The binder covered a two-part surface on 50S ribosomal protein L21 from Flavobacteriaceae: a patch of strands and adjoining loops bearing several nonpolar side chains, and a helix that ran from acidic residues past a tyrosine to basic ones.

Target sequence: MKATKKHAARRLWKPRAEQTFQDILGQELVFPDLIAGEDPAVGDTVYLDGQFATGTFLMPGAETIIAEDGEVIEVLEPTEETVGYAKRVMNKRKNNKKRKL

Starting sequence of the 72-residue minibinder: PSFIDRTPRLMQQWILRPGFMPVANALDESLDNFSDGDSDARIIEALRRTAEAVDPDLGRQFIAELRRVAAQ

Modelled complex:
Amino acid sequence: MKATKKHAARRLWKPRAEQTFQDILGQELVFPDLIAGEDPAVGDTVYLDGQFATGTFLMPGAETIIAEDGEVIEVLEPTEETVGYAKRVMNKRKNNKKRKL
Amino acid sequence: PSFIDRTPRLMQQWILRPGFMPVANALDESLDNFSDGDSDARIIEALRRTAEAVDPDLGRQFIAELRRVAAQ
């Protein structure tokens, strides 16, 4: 499939749709035009809080998305440091919700 | 919003800076010690002491940026 532009397949196109992912802090990154089922990639449009996103966002899988003016400019693979940090932050958020109940 | 809510967001923006991860880990732990009843001044002073104890230069830089972002 290597993004094969196979038109004879006619019904194999995956529609583009809005996808939303939370970073490790619970911020909702909205990607208005992703191919369904695919991860964000360089060049994709991204919003945060209804505005073009700019910044560094650490995702639950510990990959890092870097965006500038609403465009993903880099996606970095997880490292041991980002995995460890993401786990601690996410576990802390879960525990804080439980304590307040 | 308090520094309790703003600090993790700024830390995430700095996570790729060389040498910052140890500062980020210490700040994350320090944030567990605060609640809605703590003043911003008390919070930022404790965060400053924590960050500078790990890395004086990066700690000062991060706290300065946290103050600037919080003032907006």
């Amino acid at each position: 499939m290597k993004a094969t532009k196979k038109h004879a397949a006619r019904r194999l196109w995956k529609p583009r749709a809005e996808q939303t992912f939370q970073d490790i802090l619970g911020q909702e990154l909205v990607f208005p035009d992703l191919i369904a089922g695919e991860d964000p990639a360089v060049g994709d449009t991204v919003y945060l809080d209804g505005q073009f996103a700019t910044g560094t966002f650490l995702m639950p899988g510990a990959e890092t998305i870097i965006a500038e003016d609403g465009e993903v400019i880099e996606v970095l693979e997880p490292t041991e440091e980002t995995v460890g940090y993401a786990k601690r932050v996410m576990n802390k958020r879960k525990n804080n919700k439980k304590r307040k109940l | 919003p308090s520094f309790i809510d703003r600090t993790p967001r700024l830390m995430q923006q700095w996570i790729l800076r060389p040498g910052f991860m140890p500062v980020a880990n210490a700040l994350d732990e320090s944030l567990d010690n605060f609640s809605d009843g703590d003043s911003d001044a008390r919070i930022i002073e404790a965060l400053r002491r924590t960050a500078e104890a790990v890395d004086p230069d990066l700690g000062r830089q991060f706290i300065a940026e946290l103050r600037r972002v919080a003032a907006q």

All structures and binding outcomes were computed predictions, and none was checked by experiment. In the starting model, the binder's first helix and the following loop lay across the strand patch, around target L25, T56 and L58. Its second helix followed the target helix from E81 to K92. Each mutant was made from, and compared with, the best design up to that point, termed the parent sequence.

The first mutant combined L16A and M21F. Binder L16, in the loop, had rested on target T56, I66 and L76, and M21, in the second helix, on target E81 and Y85. Per the model, the pair probably enhanced recognition of the target, and the mutant became the parent sequence. A16 only grazed I66 and L76, whereas F21 added target T82 to the methionine's contacts, and binder D28 gained a salt bridge to target R88. A better aromatic fit may have outweighed the lost loop packing, although neither replacement was tested alone.

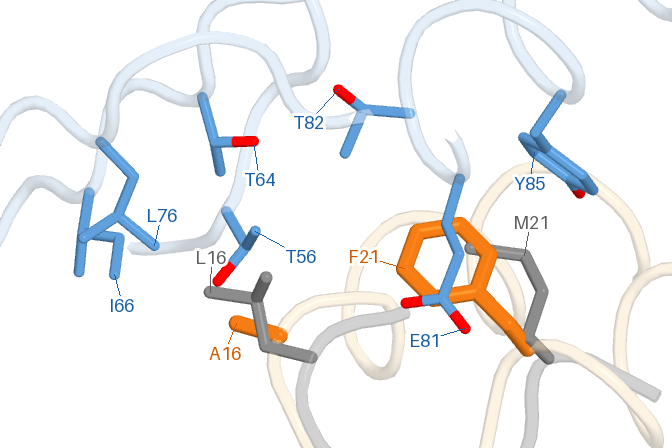
Binder replacements L16A and M21F, with old side chains in gray, new ones in orange, and target T56, I66, L76, E81, T82 and Y85 in blue. Only one of the repeated predictions is pictured each time, with dashes for its possible hydrogen bonds; only those that persist from model to model count as bonds in the text.

D36A removed a binder loop carboxylate that had only brushed target R99. As a result, predicted affinity was neither appreciably gained nor lost, and the parent sequence was retained. A36 made no persistent contact, consistent with a position peripheral to the interface.

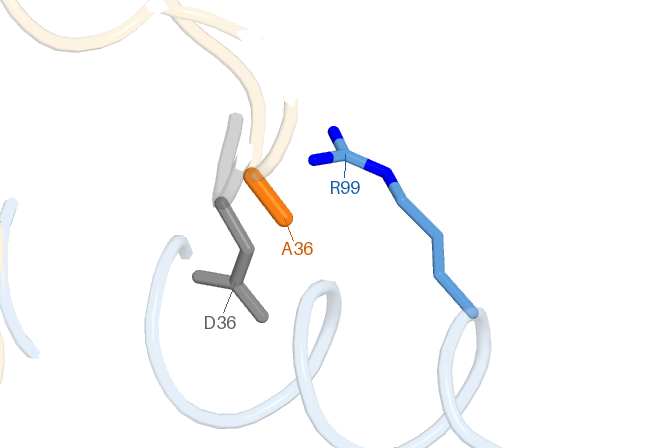
Binder replacement D36A beside target R99.

D28H replaced a second-helix aspartate that had formed salt bridges with target R88 and K92, and a hydrogen bond from its backbone to K92. Evaluated against the target, the mutant showed a loss in predicted affinity and was set aside. H28 kept the backbone bond, hydrogen-bonded to target Y85 and lay against Y85 and V89. Binder I15 gained contact with target T56 and L58, while binder M11 left Y85. The new interactions apparently did not compensate for the lost charge pairing.

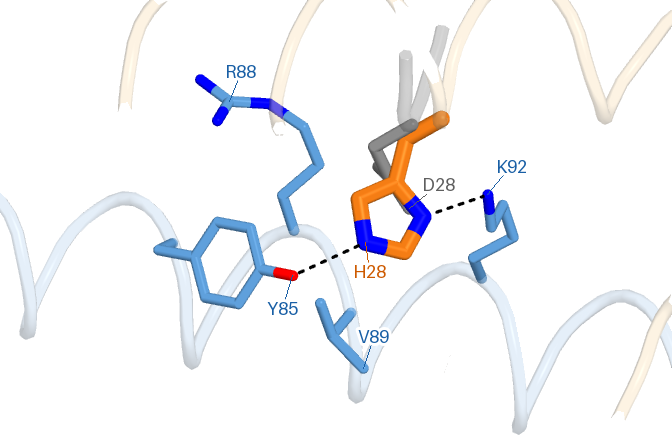
Binder replacement D28H with target Y85, R88, V89 and K92.

D5T, Q12L and Q13S were introduced together in the binder's first helix. D5 had no stable partner. Q12 had hydrogen-bonded to target D23 and the L58 backbone while nestling among L25, F57 and L58, and Q13 had covered target G55 and T56, bonding to the T56 backbone. In the predictions, this set greatly underperformed the parent sequence and was discarded. No reliable bound arrangement emerged. Loss of the glutamine hydrogen bonds was a plausible cause, since a leucine side chain cannot form them and serine has little reach.

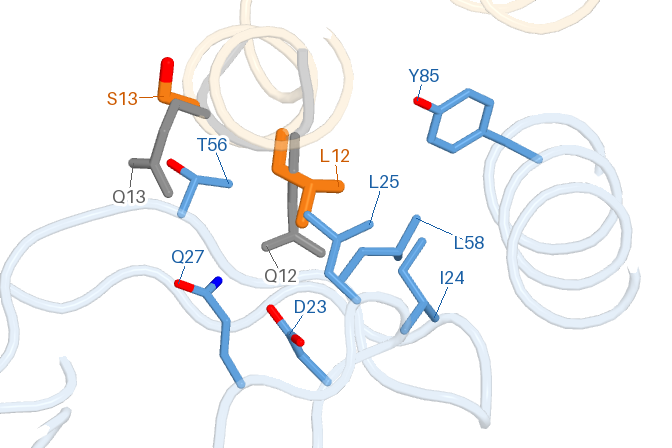
Binder replacements Q12L and Q13S with target D23, L25, T56 and L58.

F21Y added a hydroxyl to the binder ring that lay against target E81, T82 and Y85. When assessed, the mutant was predicted to underperform the parent sequence and was not kept. Y21 touched the same residues, although binder D32 lost its packing against target K92. The contacts did not clearly explain the result; the hydroxyl may have been costly to bury.

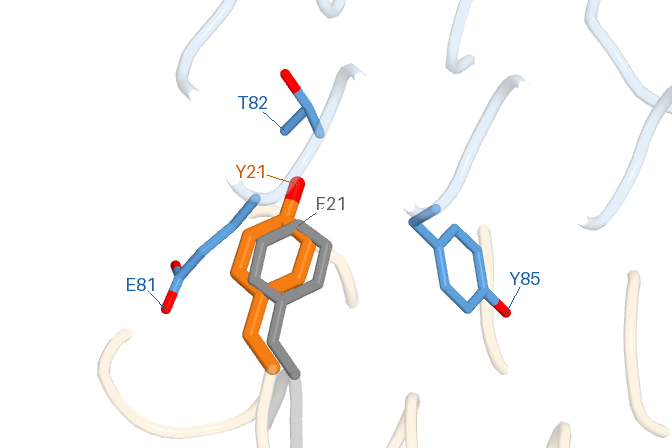
Binder replacement F21Y with target E81, T82 and Y85.

N25I, D28E and E29D altered the binder's second helix, where N25 had skimmed target Y85, D28 had paired with target R88 and K92, and E29 had just reached R88. Per the model, the combination probably impaired recognition, and the parent sequence stood. I25 met Y85 and D29 formed a salt bridge with R88. E28 retained its bonds to K92 and leaned on target Y85 and V89, but did not pair with R88, and binder D32 no longer packed against K92. The longer acid may have fitted the basic pair less well, but its effect was not isolated.

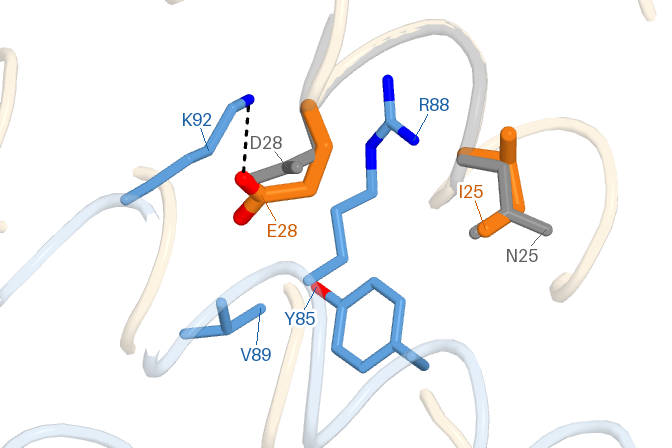
Binder replacements N25I and D28E with target Y85, R88, V89 and K92.

I4D and R9L changed the binder's first helix, where I4 had made no lasting contact and R9 had lain against target L25. With these replacements, computed affinity was essentially neither gained nor lost, and they were not carried forward. D4 remained unengaged, and L9 touched target L25 and Q27. Leucine probably supplied the same kind of nonpolar contact as the aliphatic stem of arginine.

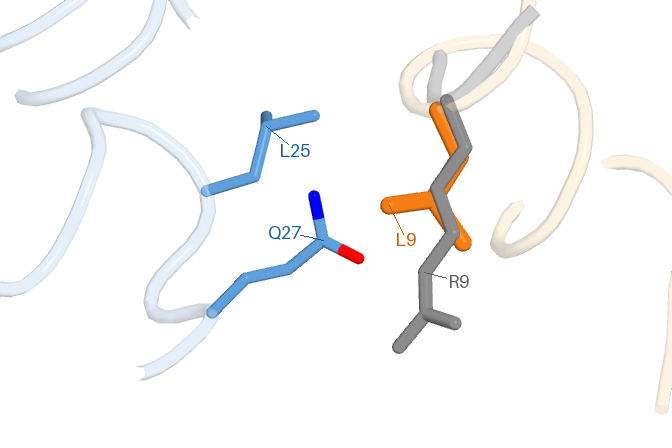
Binder replacement R9L with target L25 and Q27.

Q12R exchanged only the binder glutamine that linked target D23 to the L58 backbone amid L25, F57 and L58. Modelled against the target, this mutant showed a large loss in affinity and was rejected. It could not be placed on the target with confidence. Although arginine could in principle pair with D23, it was probably too long for the site, and its side chain cannot accept a hydrogen bond as an amide does.

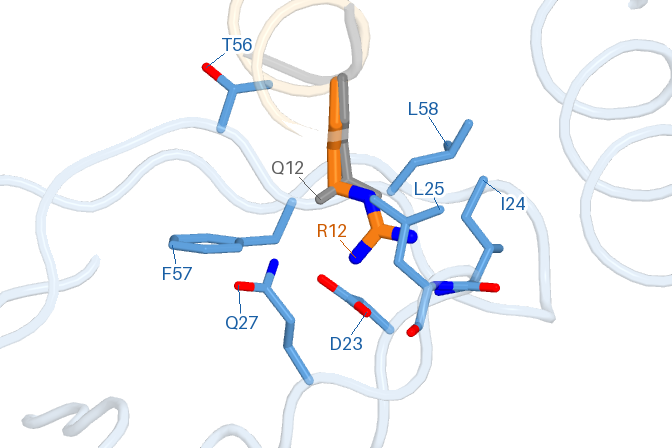
Binder replacement Q12R, superimposed on the pose of the parent sequence, with target D23, L25, F57 and L58.

A24L enlarged a second-helix side chain that sat against target Y85. This replacement outperformed the parent sequence in the predictions and was incorporated into it. L24 still contacted Y85, and binder I15 gained target L58, while binder D28 and D32 lost their packing against target K92, with the D28 salt bridges preserved. Leucine probably covered more of the tyrosine ring than a methyl group could.

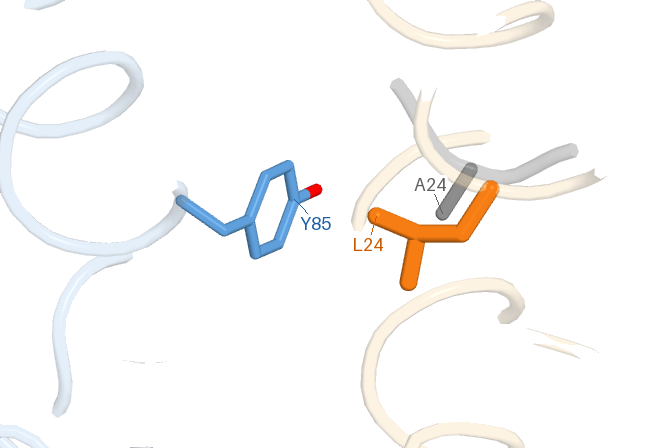
Binder replacement A24L beside target Y85.

F21R put a charged side chain in place of the binder ring that spanned target E81, T82 and Y85. On assessment, the mutant was predicted to fall far below the parent sequence and was dropped. The model found no dependable binding geometry. Any attraction to E81 was apparently insufficient to replace nonpolar packing against the target helix.

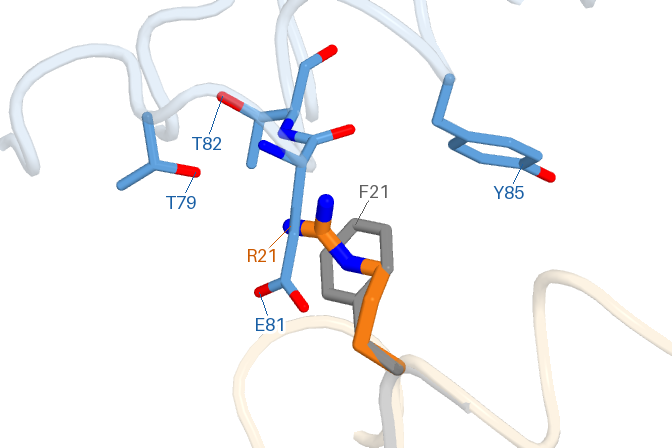
Binder replacement F21R, superimposed on the pose of the parent sequence, with target T79, E81, T82 and Y85.

L24Y and D28Q were combined. Both binder residues had touched target Y85, and D28 had also formed salt bridges with target R88 and K92. Per the model, the pair probably impaired recognition severely, leaving the parent sequence unchanged. The complex was too uncertain for contacts to be assigned. Neutralizing D28 would remove its salt bridges, and tyrosine might crowd Y85, but the two effects could not be separated.

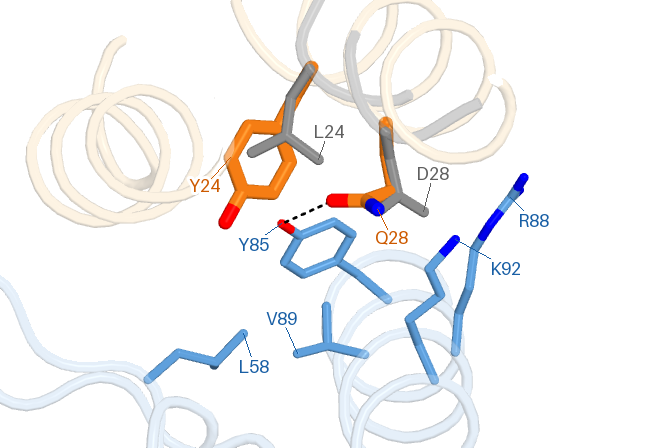
Binder replacements L24Y and D28Q with target Y85, R88, V89 and K92.

P8E, A16L and E29R spanned the binder's first helix, loop and second helix. P8 had rested on target L25, A16 had scarcely reached target I66 and L76, and E29 had no steady partner. As a result of these replacements, predicted affinity was gained, and the mutant became the parent sequence. E8 stayed on L25, and the restored L16 again covered target T56, I66 and L76. R29 lay near the like-charged target R88, which gained a salt bridge from binder D32. Binder I15 picked up T56, binder M11 and I15 left target Y85, and binder N25 lost a hydrogen bond to R88. Refilling the nonpolar strand patch was a plausible source of the gain, although no replacement could be credited individually.

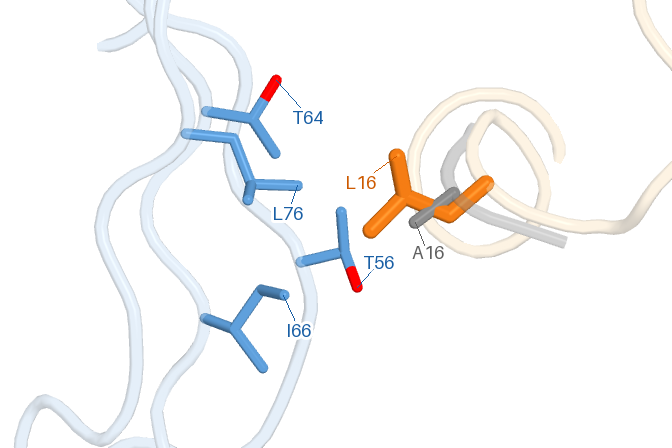
Binder replacement A16L with target T56, T64, I66 and L76.

F21L, N25P and L58A were made together. Binder F21 had contacted target E81, T82 and Y85, N25 had lightly touched Y85, and the binder's own L58, in its fourth helix, had no regular target contact. Against the target, the mutant registered a large loss in predicted affinity and was not retained. L21 kept only E81, and neither P25 nor A58 engaged the target. Binder I15 lost target T56, while binder D32 settled against target K92. Proline may have distorted the second helix, and alanine may have loosened the binder's fold, in addition to any cost of the reduced contact at position 21.

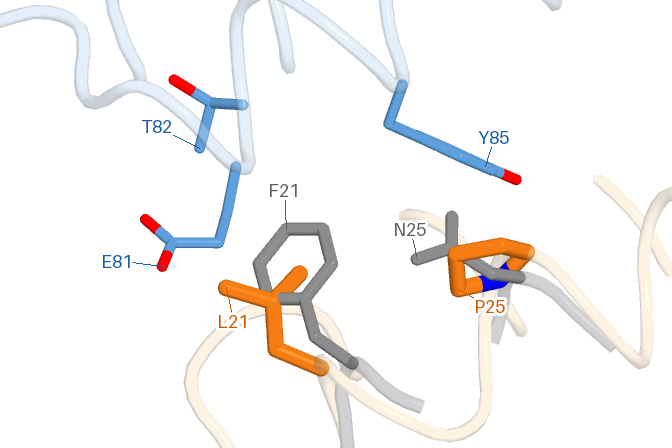
Binder replacements F21L and N25P with target E81, T82 and Y85.

F21L was then paired with I15L. Binder I15 had lain on target T56 and L58, and F21 on target E81, T82 and Y85. This set roughly matched the parent sequence in the predictions and did not displace it. L15 preserved the isoleucine's contacts, and L21 again touched only E81. Leucine thus appeared tolerable at position 21, which suggested that N25P, L58A or both had driven the preceding loss.

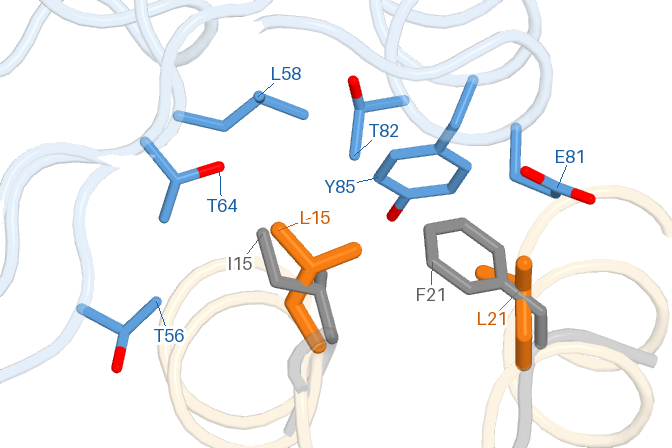
Binder replacements I15L and F21L with target T56, L58, E81, T82 and Y85.

I15T, F21I and R29M replaced binder residues that had faced, respectively, target T56 and L58, target E81, T82 and Y85, and target R88. Once assessed, the mutant was expected to perform far worse than the parent sequence and was discarded. T15 made only glancing contacts, I21 reached E81 and T82 but not Y85, and M29 hardly met R88. Binder L16 and D32 gained packing against target T64 and K92, respectively. Weaker nonpolar contact at positions 15 and 21 probably outweighed any relief of charge repulsion.

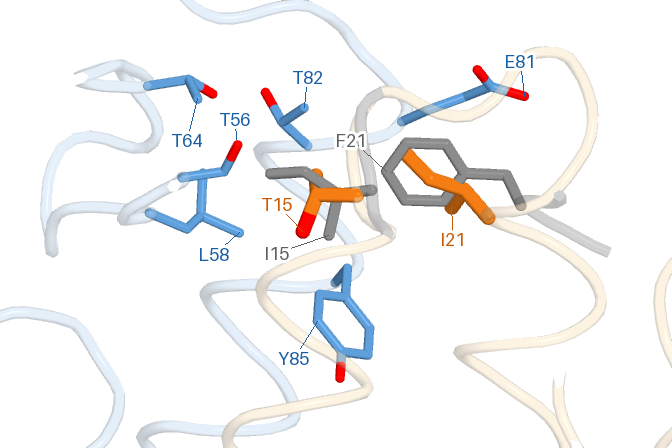
Binder replacements I15T and F21I with target T56, L58, E81, T82 and Y85.

Q13H, I15Q and F21E affected both halves of the interface. Binder Q13 had bonded to the backbone of target T56, I15 had covered target T56 and L58, and F21 had spanned target E81, T82 and Y85. Per the model, recognition was probably greatly impaired, and the parent sequence was kept. H13 and Q15 hydrogen-bonded to target T56 and T64, respectively, while E21 touched only the like-charged E81. Binder Q12 and N25 also gained hydrogen bonds, but binder D32 lost its salt bridge to target R88. The added polar contacts seemed a poor exchange for nonpolar packing, particularly with two acids brought together.

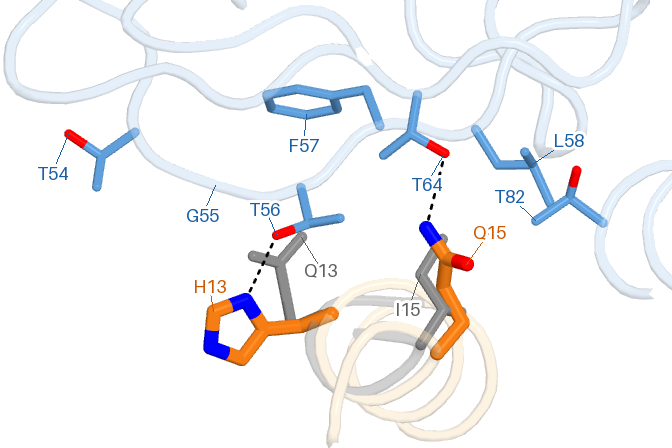
Binder replacements Q13H and I15Q with target G55, T56, L58 and T64.

Q13S and F21R were combined, replacing the binder glutamine that lay over target G55 and T56 and the ring that met target E81, T82 and Y85. As a result, much predicted affinity was lost, and the mutant was set aside. S13 only brushed T56, and R21 retained E81 alone. Binder I15 moved from target T56 and L58 to Y85, and binder L16 lost T56, although binder Q12 gained a bond to that residue's backbone. F21R alone had been very damaging in an earlier parent sequence and may have sufficed here, so the cost of Q13S remained uncertain.

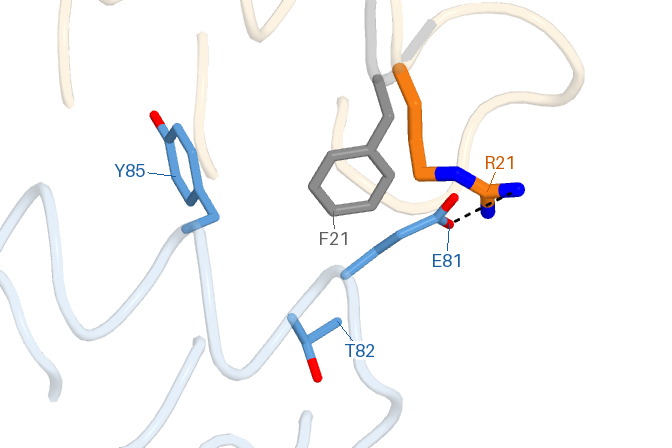
Binder replacement F21R with target E81, T82 and Y85.

I15S, D28T and R29E were introduced together. Binder I15 had contacted target T56 and L58, D28 had touched target Y85 and paired with R88 and K92, and R29 had sat close to R88. Evaluated against the target, the mutant showed a large loss in computed affinity and was not adopted. S15 barely reached its neighbours on the strand, T28 lay against R88 without salt bridges, and E29 found no steady partner. Binder L16 and D32 gained packing against target T64 and K92, respectively. The loss probably reflected reduced nonpolar contact together with missing charge pairs, which an acid at position 29 did not restore.

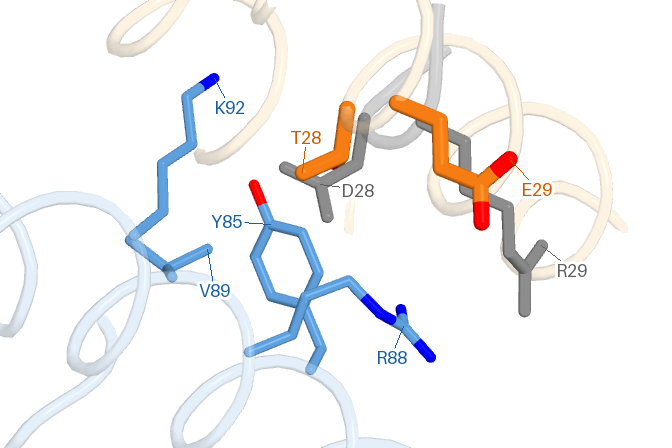
Binder replacements D28T and R29E with target Y85, R88, V89 and K92.

The best design overall differed from the start by P8E, M21F, A24L and E29R, with L16 having been removed and then restored. It was predicted to bind far better than the starting design, and its interface was modelled with confidence.

Final sequence: PSFIDRTERLMQQWILRPGFFPVLNALDRSLDNFSDGDSDARIIEALRRTAEAVDPDLGRQFIAELRRVAAQ

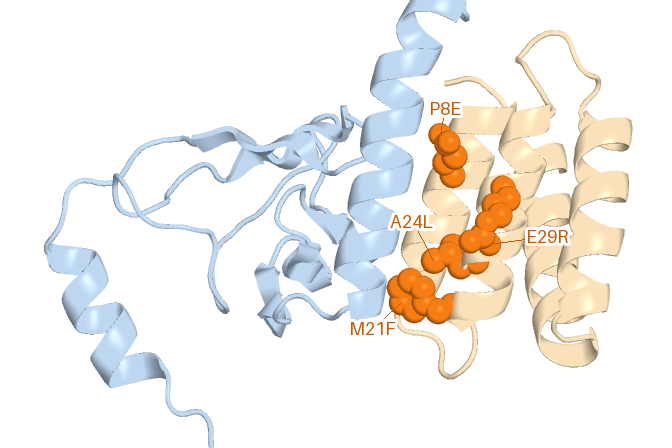
The whole final complex, with the target in pale blue, the binder in pale orange and the side chains that differ from the start as orange spheres.

On the strand patch, the predictions favored glutamine at binder position 12, hydrogen-bonded to target D23 and the L58 backbone. The best design also kept Q13 on the backbone of target T56, although that position was never varied alone. Beside these polar contacts, the favored designs had aliphatic side chains: isoleucine or leucine at binder position 15 against target T56 and L58, and leucine at 16 against target T56, I66 and L76. These preferences likewise came from combined replacements.

Along the target helix, the predictions favored nonpolar packing around Y85, followed by acids facing R88 and K92. Phenylalanine suited binder position 21, with leucine apparently tolerated, and leucine was preferred to alanine at 24. Aspartate at 28 paired with both basic residues, as did the unvaried binder D32, and every mutant lacking D28 fared worse. Binder positions 4, 9 and 36 tolerated the replacements tried. The predictions disfavored arginine at 12, arginine or tyrosine at 21, and histidine at 28. With less certainty, they also argued against polar side chains at 15, glutamate at 21 and proline within the second helix.